# Tuning an antibody Fv against a Megasphaera winged helix-turn-helix domain

The surface this antibody covers runs from an exposed phenylalanine on a strand, across a proline at the start of a helix, to a glycine-rich loop and a second helix bearing lysines. It belongs to a winged helix-turn-helix domain-containing protein from an uncultured Megasphaera species.

Target sequence: RTRGEVLQQTTSYTIRDLTIDKEKFTVLRGQQPIALTPTEFNLLLVLASAPDRVFSRMQLVDKVQGGYGFEGYERTIDTHIRNLRKKLEPDPAHPTYILTVYGIGYKFNGGAHEES

Starting Fv: VH: EVQLQESGPSLVKPSQTLSLTCSVTGDSVTRDYWSWIRKFPGNKLEYMGYINQLGLALYHPSLKSRISITRDTSKNQYYLQLNSVTTEDTATYYCASLENGVWGAGTTVTVSS VL: DIVLTQSPATLSVTPGDSVSLSCRASQSIDDYLHWYQQKSHESPRLLIKYATELESGIPSRFSGSGSGTDFTLSINSVETEDFGMYFCQQEYIQLYTFGGGTKLEIK

Co-folded model of the target and the binder:
Amino acid sequence: RTRGEVLQQTTSYTIRDLTIDKEKFTVLRGQQPIALTPTEFNLLLVLASAPDRVFSRMQLVDKVQGGYGFEGYERTIDTHIRNLRKKLEPDPAHPTYILTVYGIGYKFNGGAHEES
Amino acid sequence: EVQLQESGPSLVKPSQTLSLTCSVTGDSVTRDYWSWIRKFPGNKLEYMGYINQLGLALYHPSLKSRISITRDTSKNQYYLQLNSVTTEDTATYYCASLENGVWGAGTTVTVSS
Amino acid sequence: DIVLTQSPATLSVTPGDSVSLSCRASQSIDDYLHWYQQKSHESPRLLIKYATELESGIPSRFSGSGSGTDFTLSINSVETEDFGMYFCQQEYIQLYTFGGGTKLEIK
Repeated sequence: RTRGEVLQQTTSYTIRDLTIDKEKFTVLRGQQPIALTPTEFNLLLVLASAPDRVFSRMQLVDKVQGGYGFEGYERTIDTHIRNLRKKLEPDPAHPTYILTVYGIGYKFNGGAHEES
Repeated sequence: EVQLQESGPSLVKPSQTLSLTCSVTGDSVTRDYWSWIRKFPGNKLEYMGYINQLGLALYHPSLKSRISITRDTSKNQYYLQLNSVTTEDTATYYCASLENGVWGAGTTVTVSS
Repeated sequence: DIVLTQSPATLSVTPGDSVSLSCRASQSIDDYLHWYQQKSHESPRLLIKYATELESGIPSRFSGSGSGTDFTLSINSVETEDFGMYFCQQEYIQLYTFGGGTKLEIK
């Protein structure tokens, strides 16, 4: 009873095979470290924390870039997604983690990844 | 338009703590990552670290035992503390939003007895 | 740390000359290399991002090339306003590093 009351501190977050540590600013895919920029890391954290939720470009700007990027720098989100995919995806041309929802935005693929 | 302005002392004695403030206008300190960079005499730049939108900071390993980056969201400011300074910490200190490519004007800090 | 080595340390030219500034990384950083200009008593100004992408408002006489470990900033027909310091910066890992700089000065 007393043993069961110890709650584990949650500084890390696991989704699929990614382990994200918010305080150490680290990402592992399986056991492989993935080196990300601050914006790429924060983009991944936003998307992966709400799997399968579609975020518009403006929603992502609001969460990771601030107001200056908001007013006409939507291309900057697309650039950061491209760069995130280059580092995170085994094949960036056929992404399986960060998916484009055409005409709407981006989402993290939370449940339909291949088991191969 | 995002603007950043450093403020703080221009002269600090060895072994003391250097404290600098960056005042941010045109954006919230809660919505981006915010950097501190310094330029030594001789034009060498050093990235010191940043504070992200969650208030968590990442520091250069060589400074990790002496540095603290914090913020005050009500004042829309973020701060640099560098403990136990020596003459080798003499530099021009910049705050920056590197995501937006915007730097403060810089403040020169001399560490001298 | 990722070390960026810039050469030459100083480049003396006459307005109208074309020049190339070198930045070499100690490991591959793909195209995560940015170029800045800093004039005396001014803050750094972003010129080129991601090795080749010209920043908005920067004259087309500036261009960047390279990937991996070897990068070049080119200035076609240097103008008097171009003299100053030039730095490269890597964004491959979260703790950025800068090159030692190249001073572009009038001959």

All structures here are computer models, and the effects on binding are predicted from them rather than measured. Numbering is sequential along each chain. Antibody residues carry a VH or VL label, and unlabelled residues are the target's.

## 1. VL position 96

The first candidate has leucine in place of VL Tyr96, a CDR-L3 residue resting against Pro38. The result is a predicted gain, and it becomes the current lead.

Leucine keeps the proline contact, while VL Tyr32 gains a hydrogen bond to Asn83 and VL Glu91 leaves Thr37. A smaller nonpolar side chain may cover the proline adequately while letting its neighbours settle.

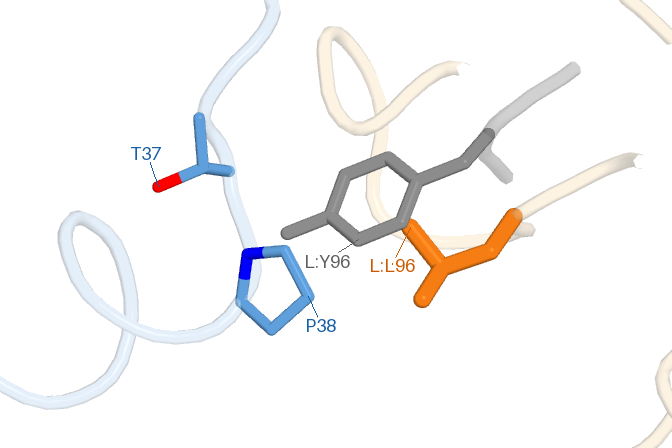
Leucine (orange) in place of VL Tyr96 (gray), with target Thr37 and Pro38 in blue. These views use one predicted model apiece and draw its polar contacts as dashes; the text counts only contacts that most of the models share.

## 2. VH position 56

In CDR-H2, VH Leu56 lies against Lys22 and Phe25. Putting glutamine in its place brings a large predicted loss.

The model finds no dependable binding position. Leucine probably shields the phenyl ring and the lysine's hydrocarbon stem, a poor setting for an amide that needs hydrogen-bond partners.

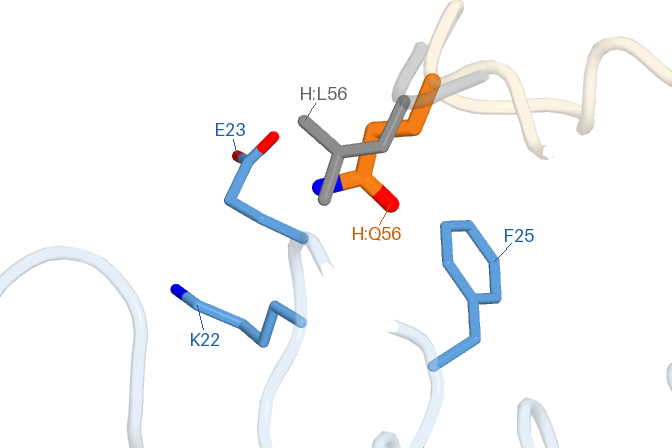
Glutamine in place of VH Leu56, near target Lys22, Glu23 and Phe25.

## 3. VH position 58 and VL position 92

Phenylalanine goes in place of both VH Leu58, which touches Phe25, and VL Tyr92, which touches Lys87. Predicted binding is essentially unchanged, so the current lead stays.

Both new rings keep those partners. VL Gln94 moves its hydrogen bonding from the backbone of Phe25 to that of Leu36 and Thr37, and loses Phe41. Both sites seem to tolerate a plain aromatic ring, though opposing effects could be cancelling.

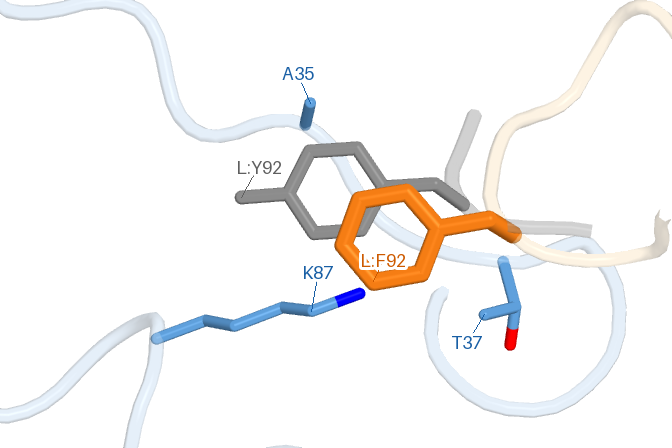
Phenylalanine in place of VL Tyr92, with target Ala35, Thr37 and Lys87.

## 4. VH position 56 and VL position 94

This candidate puts threonine in place of VH Leu56, beside Lys22 and Phe25, and leucine in place of VL Gln94, which hydrogen-bonds to the Phe25 backbone and contacts Phe25, Pro38 and Phe41. Together they cause a large predicted loss.

The complex cannot be modelled reliably. Threonine offers less nonpolar reach than leucine, and leucine cannot reproduce glutamine's side-chain hydrogen bond, so either could be responsible.

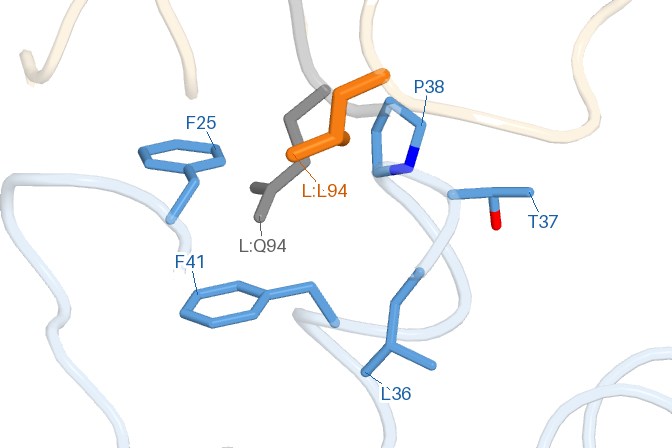
Leucine in place of VL Gln94, among target Phe25, Leu36, Thr37, Pro38 and Phe41.

## 5. VH position 52 and VL position 93

Next come aspartate in place of VH Asn52, which grazes Phe25 and Asn42, and valine in place of VL Ile93, which brushes Ala35, Leu36 and Pro38. The predicted loss is large.

No convincing docked arrangement remains, and the faint original contacts do little to explain why. One possibility is the cost of partly burying a negative charge beside Phe25.

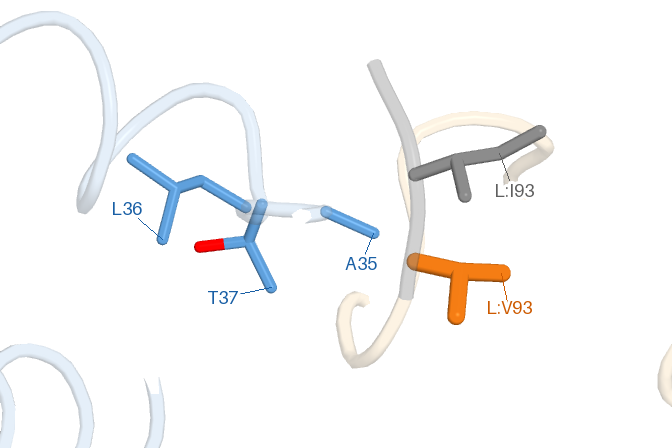
Valine in place of VL Ile93, alongside target Ala35, Leu36 and Thr37.

## 6. VH position 100 and VL position 96

Tyrosine in place of VH Asn100, a CDR-H3 residue just reaching Gly66, is paired with valine in place of VL Leu96, which sits on Pro38. The prediction comes out about level, and neither is kept.

The tyrosine hydrogen-bonds to the Gln65 backbone and meets Tyr68 and Phe70, while the shorter valine has no lasting target contact. Added contact at the loop may be offset by lost cover on the proline.

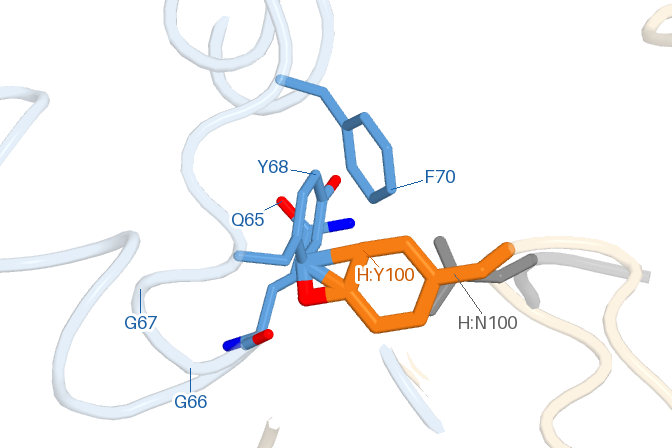
Tyrosine in place of VH Asn100, with target Gln65, Gly66, Gly67, Tyr68 and Phe70.

## 7. VH position 33 and VL position 32

Here phenylalanine goes in place of VH Tyr33, on Pro38, and histidine in place of VL Tyr32, which touches Thr37 and hydrogen-bonds to Glu40 and Asn83. A predicted gain carries both into the current lead.

Phenylalanine stays on Pro38, and histidine rests against Asn83 without the old hydrogen bonds. VH Glu99 picks up contact with Thr39, and VL Glu91 with Thr37. Trimming these side chains may allow closer seating, but their separate effects are unknown.

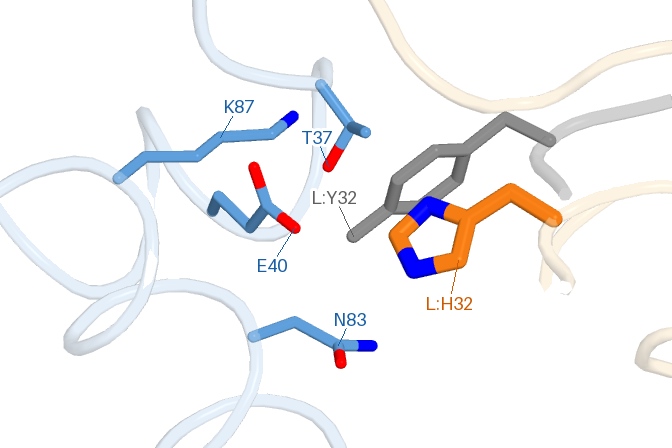
Histidine in place of VL Tyr32, near target Thr37, Glu40, Asn83 and Lys87.

## 8. VH positions 50 and 58

Methionine goes in place of both VH Tyr50, which spans Phe25 and Pro38, and VH Leu58, another neighbour of Phe25. This gives a large predicted loss.

The antibody's placement becomes uncertain. Methionine is nonpolar too, so the likely problem is shape: flexible chains may not reproduce the firm wall that a ring and a branched side chain present to Phe25.

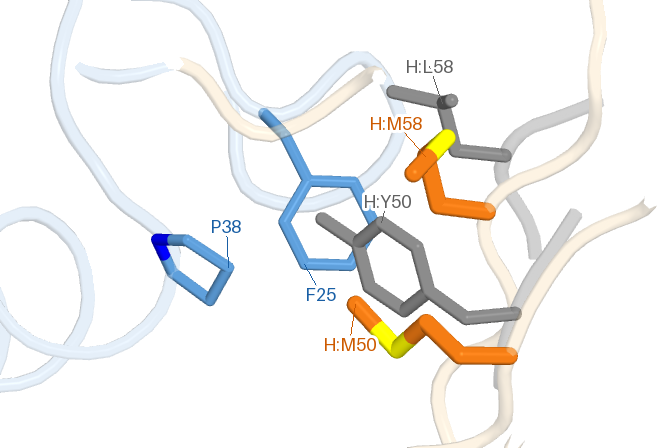
Methionines in place of VH Tyr50 and VH Leu58, with target Phe25 and Pro38.

## 9. VH position 31 and VL position 50

The substitutions are glycine in place of VH Arg31, which contacts Gly66, and leucine in place of VL Tyr50, which contacts Thr79. A large predicted loss follows.

There is no trustworthy complex to inspect. Glycine could loosen CDR-H1 against the target's loop, while leucine removes a broad aromatic face from CDR-L2.

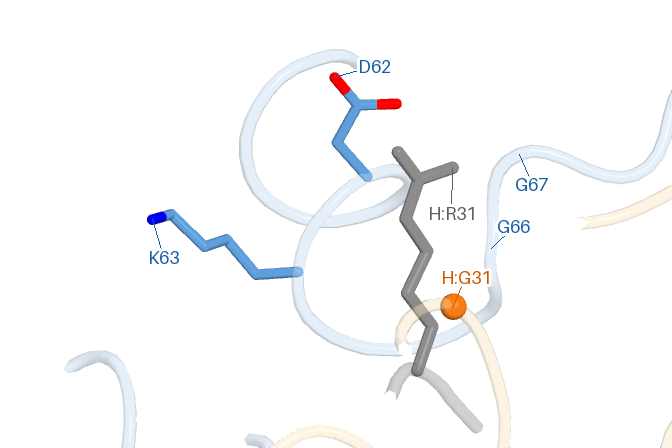
Glycine in place of VH Arg31, near target Asp62, Lys63, Gly66 and Gly67.

## 10. VH positions 27 and 33

This candidate has glutamate in place of VH Asp27, which touches Gly66 and hydrogen-bonds to the Gly67 backbone, and isoleucine in place of VH Phe33, on Pro38. It registers a predicted loss.

Glutamate keeps the backbone bond and isoleucine still meets Pro38, but the antibody shifts. VH Arg31 gains a backbone bond with Gly66, and VH Gln53 trades packing on Asn42 for contact with Val64. VH Asp32 loses Gln65, and VH Leu56 loses Glu23. The longer acid or the missing ring may force a less comfortable overall fit.

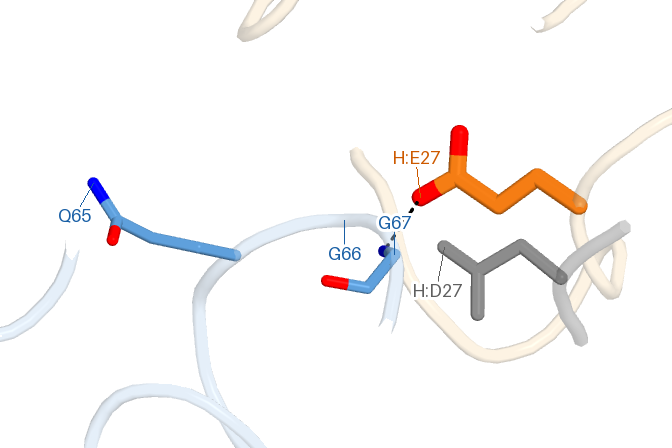
Glutamate in place of VH Asp27, beside target Gln65, Gly66 and Gly67.

## 11. VH positions 52 and 58

Alanine in place of VH Asn52, in light contact with Phe25 and Asn42, accompanies glutamate in place of VH Leu58, against Phe25. The pair produces a large predicted loss.

The model settles on no clear binding mode. A carboxylate beside the phenyl ring is a plausible cause, although removing the asparagine's amide may also matter.

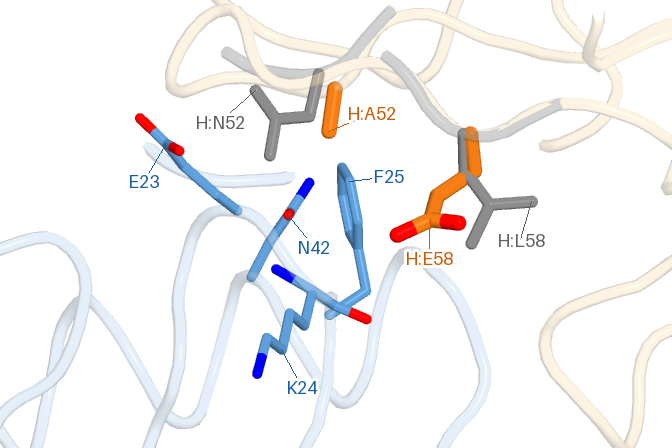
Alanine in place of VH Asn52 and glutamate in place of VH Leu58, overlaid on the earlier design's pose with target Glu23, Lys24, Phe25 and Asn42.

## 12. VH positions 54 and 58

Now alanine goes in place of VH Leu54, which skims Lys22 and Leu45, and isoleucine in place of VH Leu58, on Phe25. The outcome is a large predicted loss.

The docking is too uncertain to read contacts from. Alanine removes nonpolar bulk, while isoleucine branches nearer the backbone than leucine and may fit Phe25 less well.

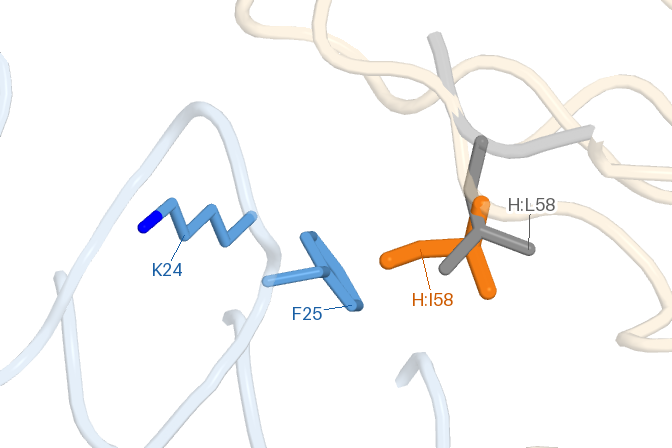
Isoleucine in place of VH Leu58, with target Lys24 and Phe25.

## 13. VH positions 50 and 52

Glutamine in place of VH Tyr50, the ring against Phe25 and Pro38, comes with phenylalanine in place of VH Asn52, at the fringe of Phe25 and Asn42. The model predicts a large loss.

No well-defined complex emerges. Glutamine presumably leaves the nonpolar patch poorly covered, and the new ring may crowd a space suited to a small amide.

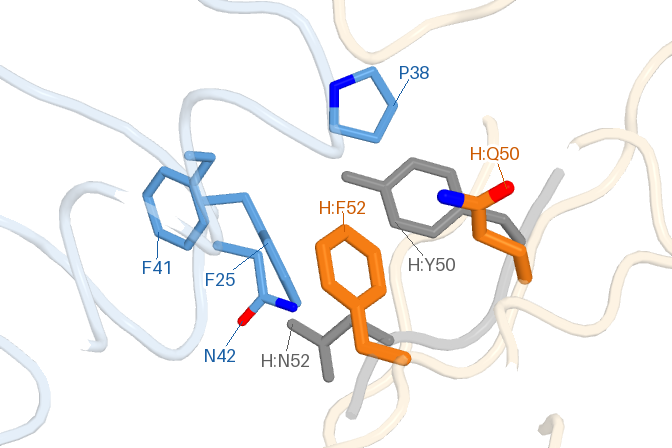
Phenylalanine in place of VH Asn52 and glutamine in place of VH Tyr50, near target Phe25, Pro38, Phe41 and Asn42.

## 14. VH positions 27 and 58

This pairing puts proline in place of VH Asp27, which engages Gly66 and the Gly67 backbone, and alanine in place of VH Leu58, next to Phe25. Against the current lead, it is a large predicted loss.

Proline only grazes Gly66 and lacks the hydrogen bond. Alanine still reaches Phe25, but probably covers much less of it. The interface may therefore be weakened at both sites.

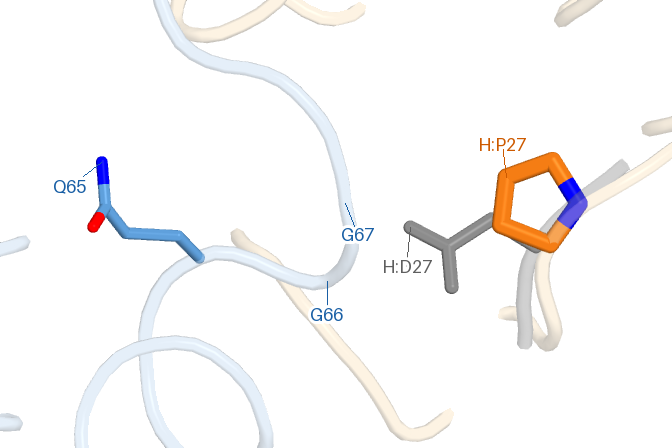
Proline in place of VH Asp27, with target Gln65, Gly66 and Gly67.

## 15. VH positions 58 and 101

Tyrosine goes in place of VH Leu58, on Phe25, and isoleucine in place of VH Gly101, a CDR-H3 residue with no persistent target contact. This yields a predicted gain, and both join the current lead.

Tyrosine lies against Phe25, while isoleucine stays off the target. VH Phe33 now reaches Asn42, VH Leu98 meets Pro38, and VH Gln53 hydrogen-bonds to the Val64 backbone. Packing is lost between VH Asp27 and Gly66, VH Asp32 and Gln65, and VH Gln53 and Asn42.

Ring-to-ring contact may help, but the earlier candidate with phenylalanine here was neutral. The tyrosine hydroxyl, or a stiffening of CDR-H3 by isoleucine, could equally contribute.

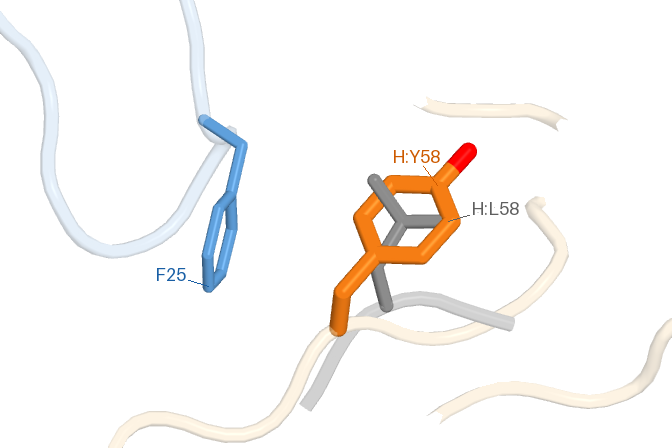
Tyrosine in place of VH Leu58, beside target Phe25.

## 16. VH position 56

The sole substitution is phenylalanine in place of VH Leu56, which contacts Lys22 and Phe25. It comes out as a predicted loss and is not kept.

The ring retains both partners and adds Glu23, so the contacts alone do not explain the result. Together with the glutamine result, it suggests that this site prefers leucine's shape as well as its nonpolar character.

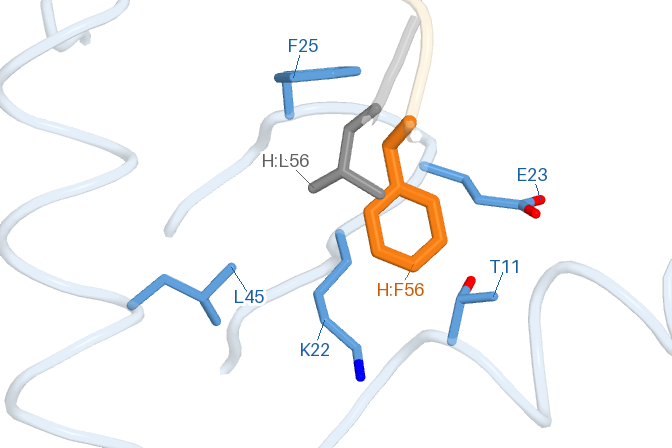
Phenylalanine in place of VH Leu56, among target Thr11, Lys22, Glu23, Phe25 and Leu45.

## 17. VH position 54 and VL position 92

Arginine in place of VH Leu54, now lying against Asn42 and Val46, is combined with tryptophan in place of VL Tyr92, which touches Lys87 and hydrogen-bonds to it through its own backbone. A large predicted loss leaves the current lead standing.

Tryptophan preserves the Lys87 interactions and VL Gln94 gains Pro38, but arginine merely brushes Leu45, and VH Leu56 comes off Phe25. This hints that the long, charged side chain disturbs CDR-H2, though tryptophan may share the blame.

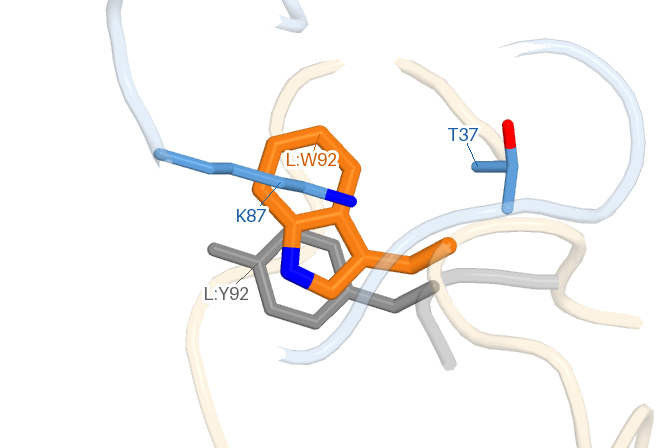
Tryptophan in place of VL Tyr92, with target Thr37 and Lys87.

## The resulting design and what the predictions favor

The best design is candidate 15, a large predicted gain over the start. It carries VH Phe33, VH Tyr58, VH Ile101, VL His32 and VL Leu96.

Final Fv: VH: EVQLQESGPSLVKPSQTLSLTCSVTGDSVTRDFWSWIRKFPGNKLEYMGYINQLGLAYYHPSLKSRISITRDTSKNQYYLQLNSVTTEDTATYYCASLENIVWGAGTTVTVSS VL: DIVLTQSPATLSVTPGDSVSLSCRASQSIDDHLHWYQQKSHESPRLLIKYATELESGIPSRFSGSGSGTDFTLSINSVETEDFGMYFCQQEYIQLLTFGGGTKLEIK

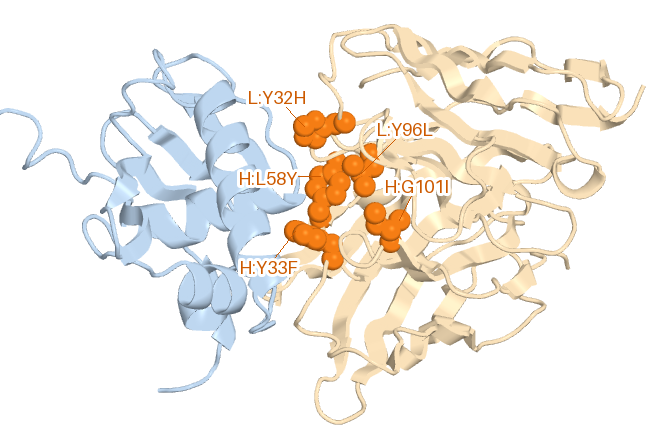
The whole final complex, with the target pale blue, the binder pale orange and side chains that differ from the start as orange spheres.

The predictions favor well-fitted nonpolar cover over Phe25 and Pro38. Aromatic VH Tyr50 spans both, VH Leu56 and VH Tyr58 flank Phe25, and VH Phe33 and VH Leu98 meet Pro38. Nearby, VH Leu54 covers Asn42 and Val46. Single substitutions support leucine at VH position 56 and leucine over tyrosine at VL position 96. The other preferences rest on paired changes or modelled contacts.

Around that centre, the models favor polar groups with partners: amides at VH Asn52 and VH Gln53 for Asn42, and acids at VH Glu99 for Thr39 and Gln65, VH Asp27 for Tyr68, and VL Asp30 for Lys86. VH Arg31 holds the Gly66 backbone, VL Gln94 lies along Phe25 and Leu36, and an aromatic ring at VL position 92 suits Lys87.

The predictions argue against small or charged replacements for the nonpolar CDR-H2 residues, a polar or bulkier side chain at VH position 56, and losing the ring of VH Tyr50. They also counsel care with lightly contacting residues, since every candidate that alters VH Asn52 or VH Leu54 shows a large predicted loss.